# Mutating a minibinder against a HutD family protein

The target is a HutD family protein from Actinomycetota.

Target sequence: MQLLLRSPARVRDAATDGTASVEVAASPDSPARERWLWDVRLESSAAPMTDAMDAVSLEVSGAGRGIHFVNARFDASVITAEIRVEILTAPADLRRPEGEIWVAIIEAGELHDGSFTVRAGDVLVWEGDDPLSVALRPTGHDPVQLAVVKLGRRDGKVLRWVP

Starting minibinder sequence: MRRRERLELAEQLYNALADRFEELARRGVRRLYLEYTPRPGSDTVIITLEYERGGRVEVVFEDDRIRVREFPGRRRR

Structure prediction before any mutation:
């Protein structure tokens, strides 16, 4: 199982130090004429939609961080997106469709996903050969709050984050 | 109801429930979540309260309507 954690301190500091936008994850650039296909960001406002790009934005309130938006921007001609926000105090079992990328941002509490213990400000990513069964296990006393952005290809093929 | 208005209303309800989650937990709610899947021509937003007993309540924002669906718990296996 491959999981990518981003530094929680850097993501939190950028968001709280007056930075309007903090990148959580993004599709890799392509050298030739390929362009960005999707990104997930924490921002102070909802993402606008354009003719060439769709967006999903949800307002989230994290512990001690104030209100922010989880914004997913994507090229809707290629990419599908779904967003979920939740609070849980008991284990949850989720199923990741083969070929989707899931980006989970921990907003509050402490969680074990089978390999890592993560807390507010941490990011978990599932892709490719990572498990399709995703077990979320709260490990602290406080409720766990998280946002999950689910990205897929419109054609049903595998979406890769890292080439 | 427009896509943006539907999502904004659902977010308001979710946040109000989230602010009261300790009270919901005392009433047996173990999980509260909002799901949004945009589609061309029609979007649905669903807020779900899952109970420790296995039942759940869904608040469905679809088209011009808000509907409440209730699913009772099942016996333990």
């Amino acid at each position: 199982m491959q999981l990518l954690l981003r530094s929680p301190a850097r993501v939190r500091d950028a968001a709280t130090d007056g930075t309007a936008s903090v990148e959580v994850a993004a599709s890799p650039d392509s050298p030739a004429r390929e362009r960005w296909l999707w990104d997930v960001r924490l921002e102070s406002s909802a993402a606008p939609m354009t003719d060439a790009m769709d967006a999903v934005s949800l307002e989230v309130s994290g512990a001690g961080r104030g209100i922010h938006f989880v914004n997913a921007r994507f090229d809707a001609s290629v990419i599908t997106a779904e967003i979920r926000v939740e609070i849980l105090t008991a284990p949850a079992d989720l199923r990741r469709p083969e070929g989707e990328i899931w980006v989970a941002i921990i907003e509050a509490g402490e969680l074990h996903d089978g390999s890592f213990t993560v807390r507010a400000g941490d990011v978990l990513v599932w892709e490719g050969d990572d498990p399709l069964s995703v077990a979320l296990r709260p490990t602290g006393h406080d409720p766990v709050q998280l946002a999950v952005v689910k990205l897929g290809r419109r054609d049903g093929k595998v979406l890769r984050w890292v080439p | 109801m427009r896509r943006r208005e539907r999502l904004e209303l659902a977010e308001q309800l979710y946040n109000a429930l989230a602010d009261r989650f300790e009270e919901l937990a005392r009433r047996g709610v173990r999980r509260l979540y909002l799901e949004y899947t945009p589609r061309p021509g029609s979007d649905t937003v669903i807020i779900t309260l899952e109970y420790e007993r296995g039942g759940r309540v869904e608040v469905v924002f679809e088209d011009d309507r808000i509907r409440v669906r209730e699913f009772p718990g099942r016996r333990r296996r």

All structures and effects on binding described here were computed, and none has been checked by experiment.

## 1. Leu34 to Ile

The starting design served as the baseline for comparison. In its first strand, Leu34 rested against target Leu58 and shared backbone hydrogen bonding with target Val85. The mutation to Ile was strongly disfavored by the calculation, and the baseline was kept.

No reliable bound arrangement emerged for the mutant. Ile is as hydrophobic as Leu but branches closer to the backbone, so shape may have mattered here.

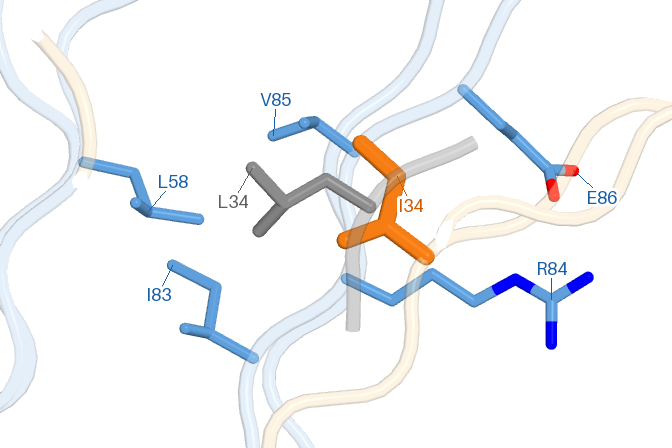
Leu34 to Ile, overlaid on the baseline pose near target Leu58 and Ile83 to Glu86, with the old side chain in gray, the new one in orange and target residues in blue. The close-ups each come from a single predicted structure, whose polar contacts are dashed; the discussion ignores those that don't recur across predictions.

## 2. Ala18 to Arg

Ala18, in the binder's first helix, only grazed target Ile87. Arg in its place was predicted to be neutral and was not retained.

The longer side chain reached target Gln145, and binder Tyr36 picked up a contact with target Met49. The site apparently had room for Arg, but the extra contacts brought no evident benefit.

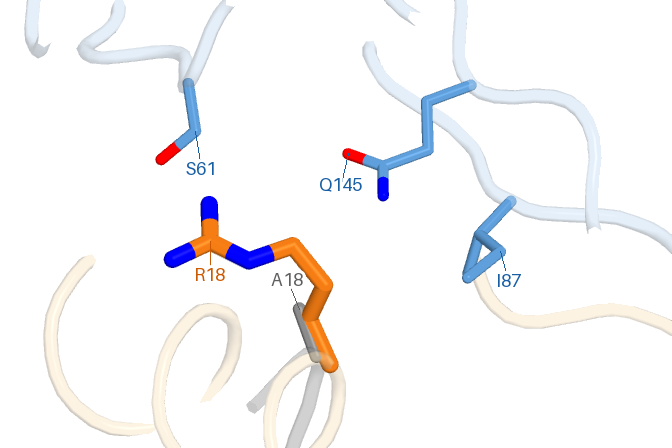
Ala18 to Arg, with target Ser61, Ile87 and Gln145.

## 3. Leu7 to Val

Earlier in the same helix, Leu7 made glancing contact with target Ser57 and Leu58. Shortening it to Val was expected neither to help nor to hurt, so Leu stayed.

Val brushed the same residues, suggesting that little depended on the length of this side chain.

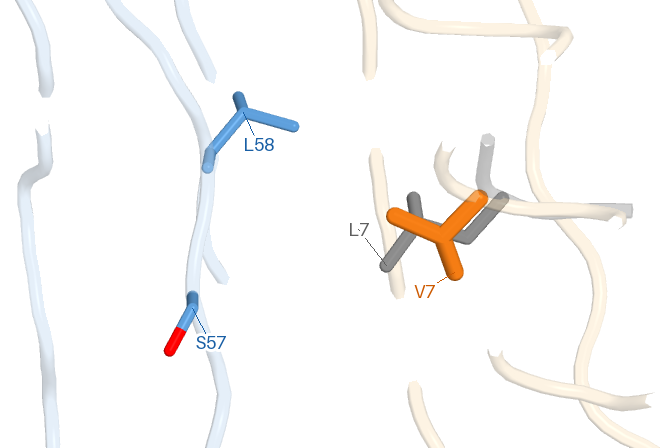
Leu7 to Val, with target Ser57 and Leu58.

## 4. Leu32 to Phe

Binder Leu32 lay in the first strand, its backbone hydrogen-bonded to that of target Ile87. The mutation to Phe was predicted to be highly deleterious and was discarded.

The mutant could not be placed on the target with confidence. A backbone bond needs no particular side chain, but the bulky ring may have disturbed the packing that held the strand in position.

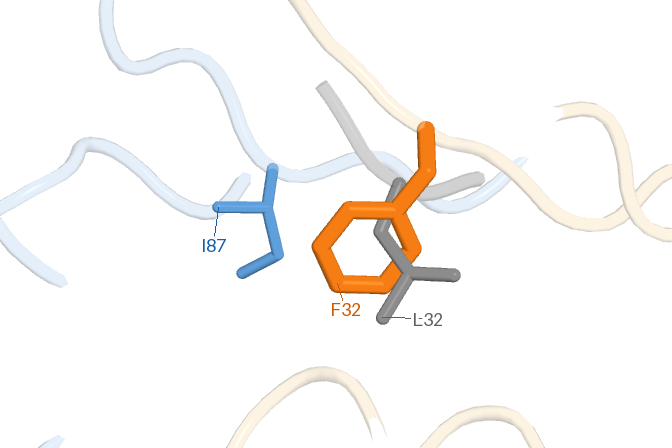
Leu32 to Phe, with target Ile87.

## 5. Tyr33 to Phe

The ring of binder Tyr33 lay against Arg84 and Glu86 of the target. The calculation was indifferent to Phe here, and the baseline stood.

Phe kept both contacts. Since it is Tyr without the hydroxyl, that group probably contributed little.

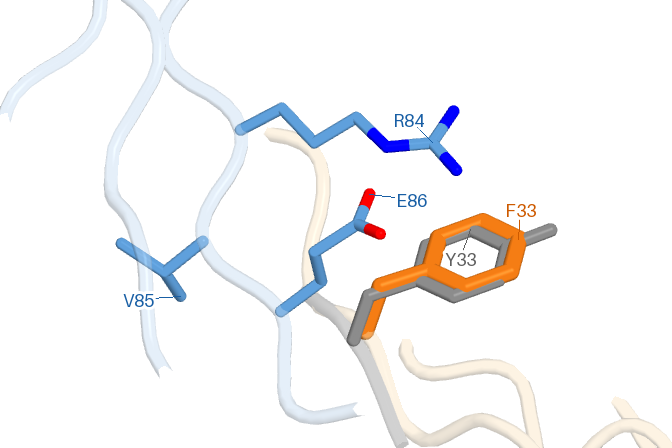
Tyr33 to Phe, with target Arg84, Val85 and Glu86.

## 6. Tyr14 to Val

From the binder's first helix, Tyr14 leaned on target Val85. Replacing it with Val was expected to hurt, and Tyr was kept.

The smaller residue lost that contact and only skimmed target Ile87. Binder Ala18 and Phe21 gained contacts with target Ile87 and Leu88, respectively, but binder Glu22 came near the like-charged target Asp142, and binder Arg30 lost its backbone pairing with target Thr89. Removing the ring seemed to have shifted the fit well beyond the mutated site.

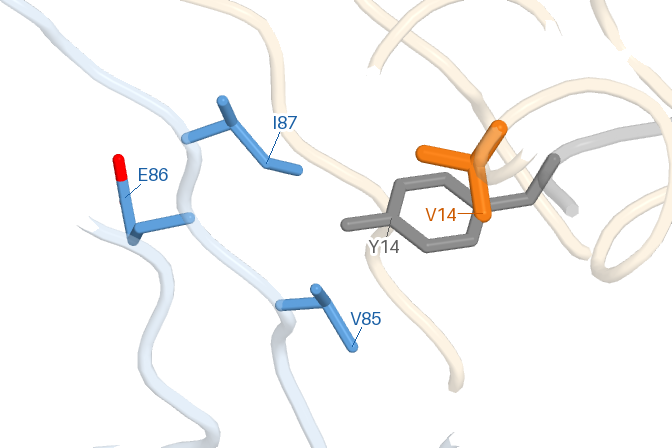
Tyr14 to Val, with target Val85, Glu86 and Ile87.

## 7. Asn15 to Glu

The next helix residue, Asn15, was in light contact with target Glu59. The calculation heavily disfavored Glu at this position, leaving the baseline unchanged.

The modeled complex was too uncertain to interpret. Repulsion was a plausible cause, because the mutation added a negative charge near target Glu59, which already had binder Glu11 close by.

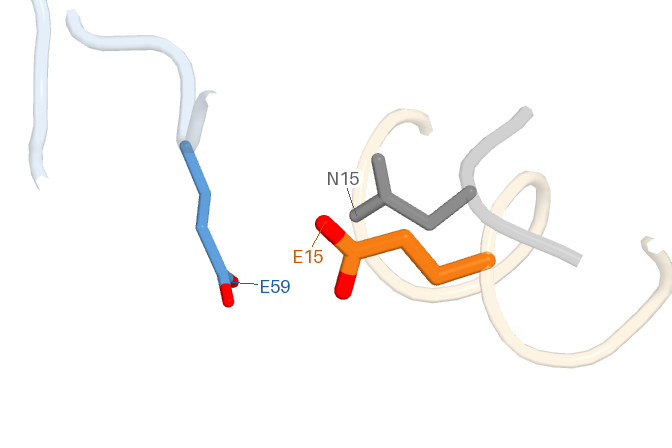
Asn15 to Glu, overlaid on the baseline pose beside target Glu59.

## 8. Tyr14 to Trp

Binder Tyr14, which sat against target Val85, was next exchanged for Trp. This mutation was expected to hurt considerably and was dropped.

It yielded no dependable binding geometry. Together with the Val mutant, it suggested a space suited to Tyr, which Val underfilled and the double ring of Trp overcrowded.

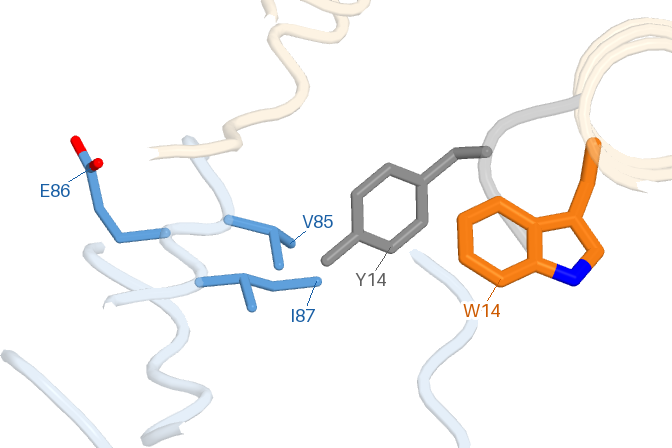
Tyr14 to Trp, with target Val85, Glu86 and Ile87.

## 9. Glu11 to Tyr

Glu11, in the binder's first helix, contacted target Leu58 and hydrogen-bonded to the backbone of target Glu59, while lying near that residue's negative charge. Tyr was predicted to be neutral and was not adopted.

It made only slight contact with target Leu58 and Val85, and the hydrogen bond disappeared. Also lost were the contacts of binder Leu34 with target Leu58 and binder Tyr36 with target Val56, and a hydrogen bond from binder Thr37 to target Glu82. Relief from charge repulsion may have offset these losses.

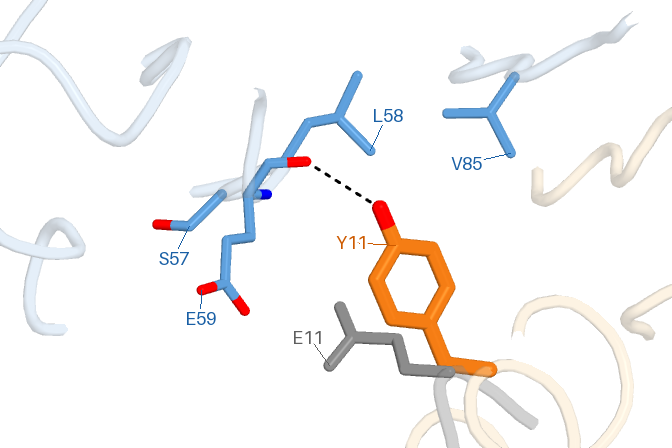
Glu11 to Tyr, with target Ser57, Leu58, Glu59 and Val85.

## 10. Pro38 to Val

Just past the binder's first strand, the loop residue Pro38 rested on target Val56. Val was neither favored nor disfavored by the calculation, so Pro remained.

Val kept that contact, added target Phe74 and formed a backbone hydrogen bond with target Ala81. Binder Pro40 also met target Arg154. Losing the rigidity of Pro may have canceled these gains, although the contacts alone did not explain the result.

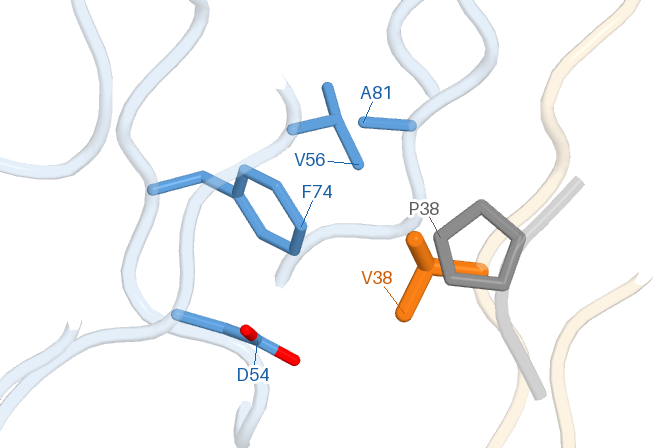
Pro38 to Val, with target Asp54, Val56, Phe74 and Ala81.

## 11. Phe21 to Leu

Phe21 projected from the binder's first helix onto target Ile87, Thr89 and Pro143. Leu was predicted to be severely deleterious and was set aside.

The calculation found no convincing placement for this mutant. Leu, though hydrophobic, probably could not cover the patch spanned by the broad, flat ring.

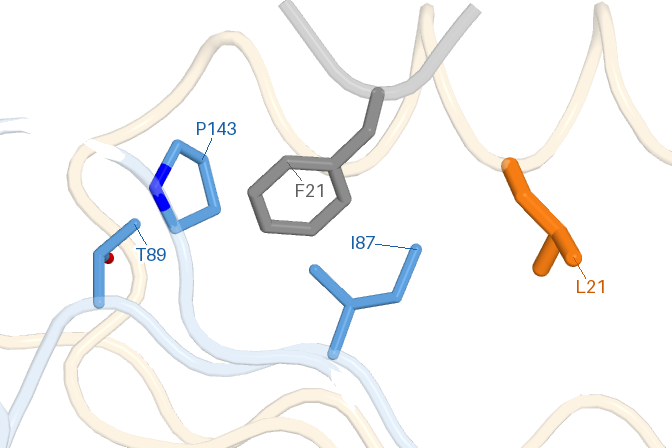
Phe21 to Leu, overlaid on the baseline pose near target Ile87, Thr89 and Pro143.

## 12. Glu11 to Gln

Binder Glu11, with its contact to target Leu58 and its hydrogen bond to the backbone of the like-charged target Glu59, was changed to Gln. The calculation strongly favored this mutant, which became the new baseline.

Gln kept the hydrogen bond and settled against Glu59 rather than Leu58. Binder Arg3 gained a contact with target Met53, while binder Thr37 lost its hydrogen bond to target Glu82. Gln has nearly the shape of Glu without the charge, so it probably removed the repulsion while preserving a bond that Tyr had given up.

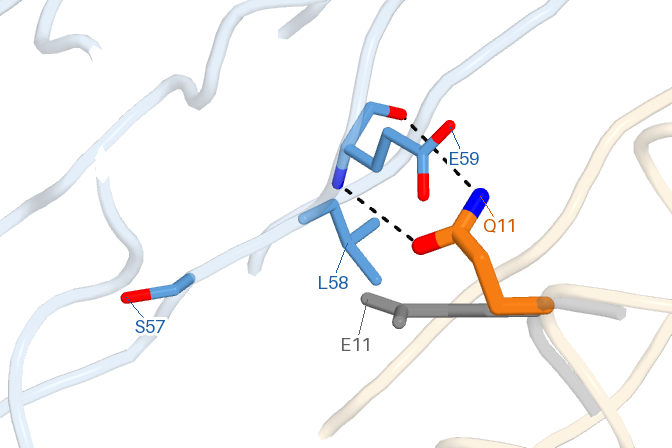
Glu11 to Gln, with target Ser57, Leu58 and Glu59.

## 13. Pro40 to Met

In the loop after the binder's first strand, Pro40 just reached target Met53. Against the Gln11 baseline, Met was predicted to be neutral, and it was not carried forward.

The new side chain made fuller contact with Met53. A flexible residue in a peripheral loop may have gained too little from that contact to matter.

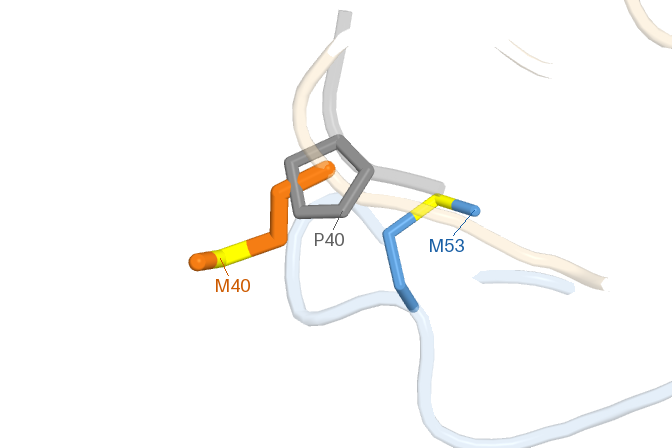
Pro40 to Met, with target Met53.

## 14. Gln11 to Leu

Binder Gln11 lay against target Glu59 and hydrogen-bonded to its backbone. Swapping it for Leu was expected to hurt greatly, so Gln was retained.

Leu made no consistent contact with the target. Binder Arg3 lost target Met53, and binder Leu34 traded target Leu58 for Val85. Both Leu and Gln are uncharged, so the advantage of Gln likely also depended on its hydrogen-bonding amide.

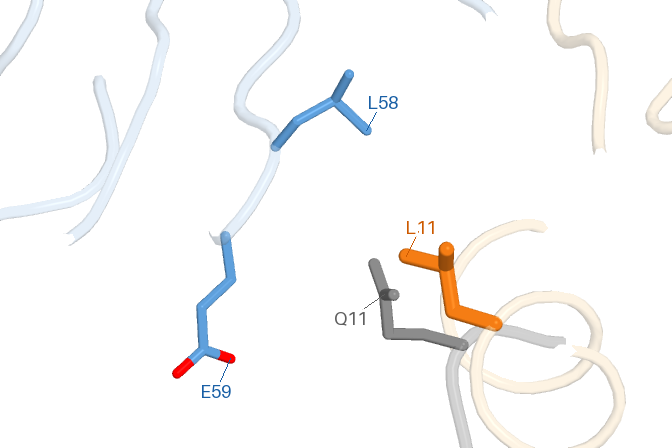
Gln11 to Leu, with target Leu58 and Glu59.

## 15. Leu32 to Phe with Gln11 present

Binder Leu32, still paired through its backbone with target Ile87, was again mutated to Phe, now in the Gln11 baseline. The change was predicted to be markedly deleterious and was rejected.

This time the model showed a bound complex, in which Phe kept the backbone bond and added side-chain contact with Ile87. These contacts did not account for the penalty, which may have come from crowding within the binder.

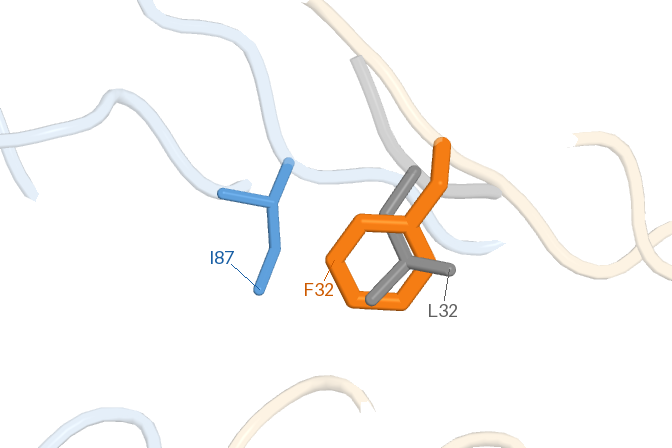
Leu32 to Phe in the Gln11 baseline, with target Ile87.

## 16. Leu32 to Glu

The same binder residue, Leu32, opposite target Ile87, was then replaced with Glu. The mutant was sharply disfavored by the calculation, and the baseline held.

No trustworthy complex was obtained. A charge was probably unwelcome beside the nonpolar Ile87. With the Phe results, this suggested that the position called for both hydrophobic character and moderate size.

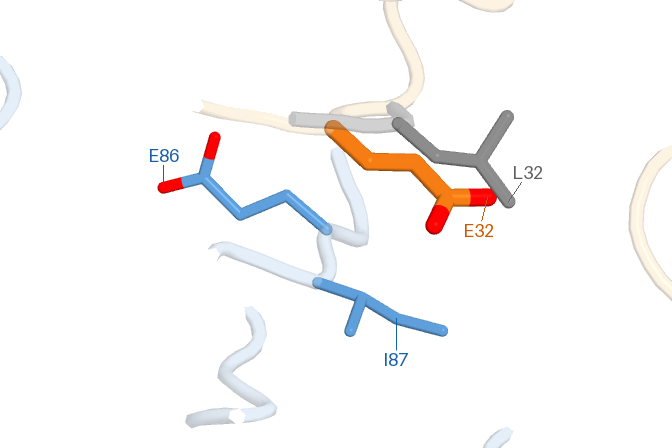
Leu32 to Glu, overlaid on the baseline pose near target Glu86 and Ile87.

## 17. Asp63 to Pro

Asp63 sat in a binder loop and had no persistent contact with the target. The mutation to Pro was predicted to be beneficial, and the mutant became the baseline.

Pro also stayed clear of the target, but binder Leu34 gained a contact with target Val85, and binder Thr37 recovered its hydrogen bond to target Glu82. The effect was presumably indirect, perhaps through stiffening the loop or removing a negative charge.

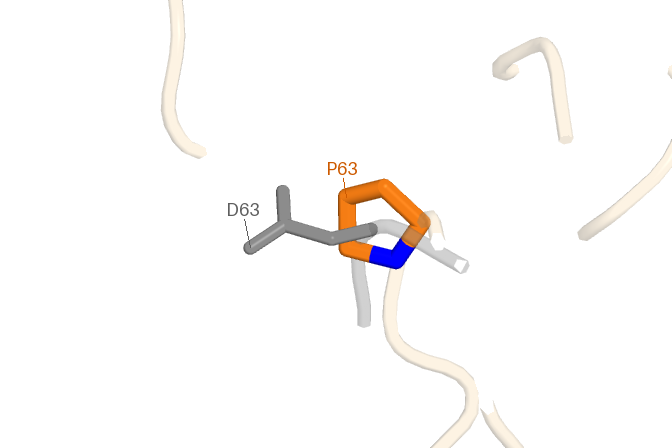
Asp63 to Pro, with no target residue near enough to be drawn.

## The best design and what the target favors

The best design combined Glu11 to Gln with Asp63 to Pro, and the calculation favored it by a wide margin over the starting minibinder.

Final sequence: MRRRERLELAQQLYNALADRFEELARRGVRRLYLEYTPRPGSDTVIITLEYERGGRVEVVFEPDRIRVREFPGRRRR

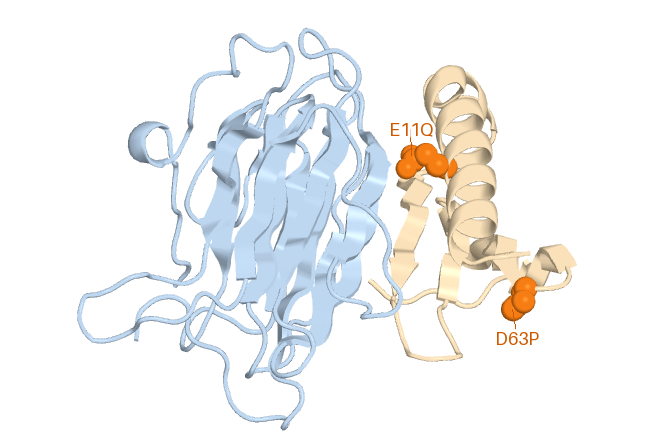
The final complex, with the target in pale blue, the binder in pale orange and the side chains that differ from the start as orange spheres.

The confidently modeled final interface centered on strand pairing, with binder Arg30, Leu32, Leu34 and Tyr36 bonding through their backbones to target Thr89, Ile87, Val85 and Ile83, respectively. Along this strand, the predictions favored Leu at 32 over Phe or Glu, and Leu at 34 over Ile. On the opposite face, either Tyr or Phe suited position 33. Binder Arg31 and Glu35 formed salt bridges with target Glu86 and Arg84, respectively, though neither was varied.

From the binder's helix, the predictions favored Tyr14 against target Val85 and Phe21 against target Ile87, Thr89 and Pro143. Near target Glu59 they preferred uncharged hydrogen-bonding side chains, Gln11 and Asn15. Away from the interface, they favored Pro63.

Extra contacts from binder positions 18, 38 and 40 brought no predicted gain. The changes to avoid, according to the predictions, were placing acidic residues near target Glu59, giving up the amide of Gln11, and altering the size or shape of the binder's side chains at 14, 21, 32 and 34.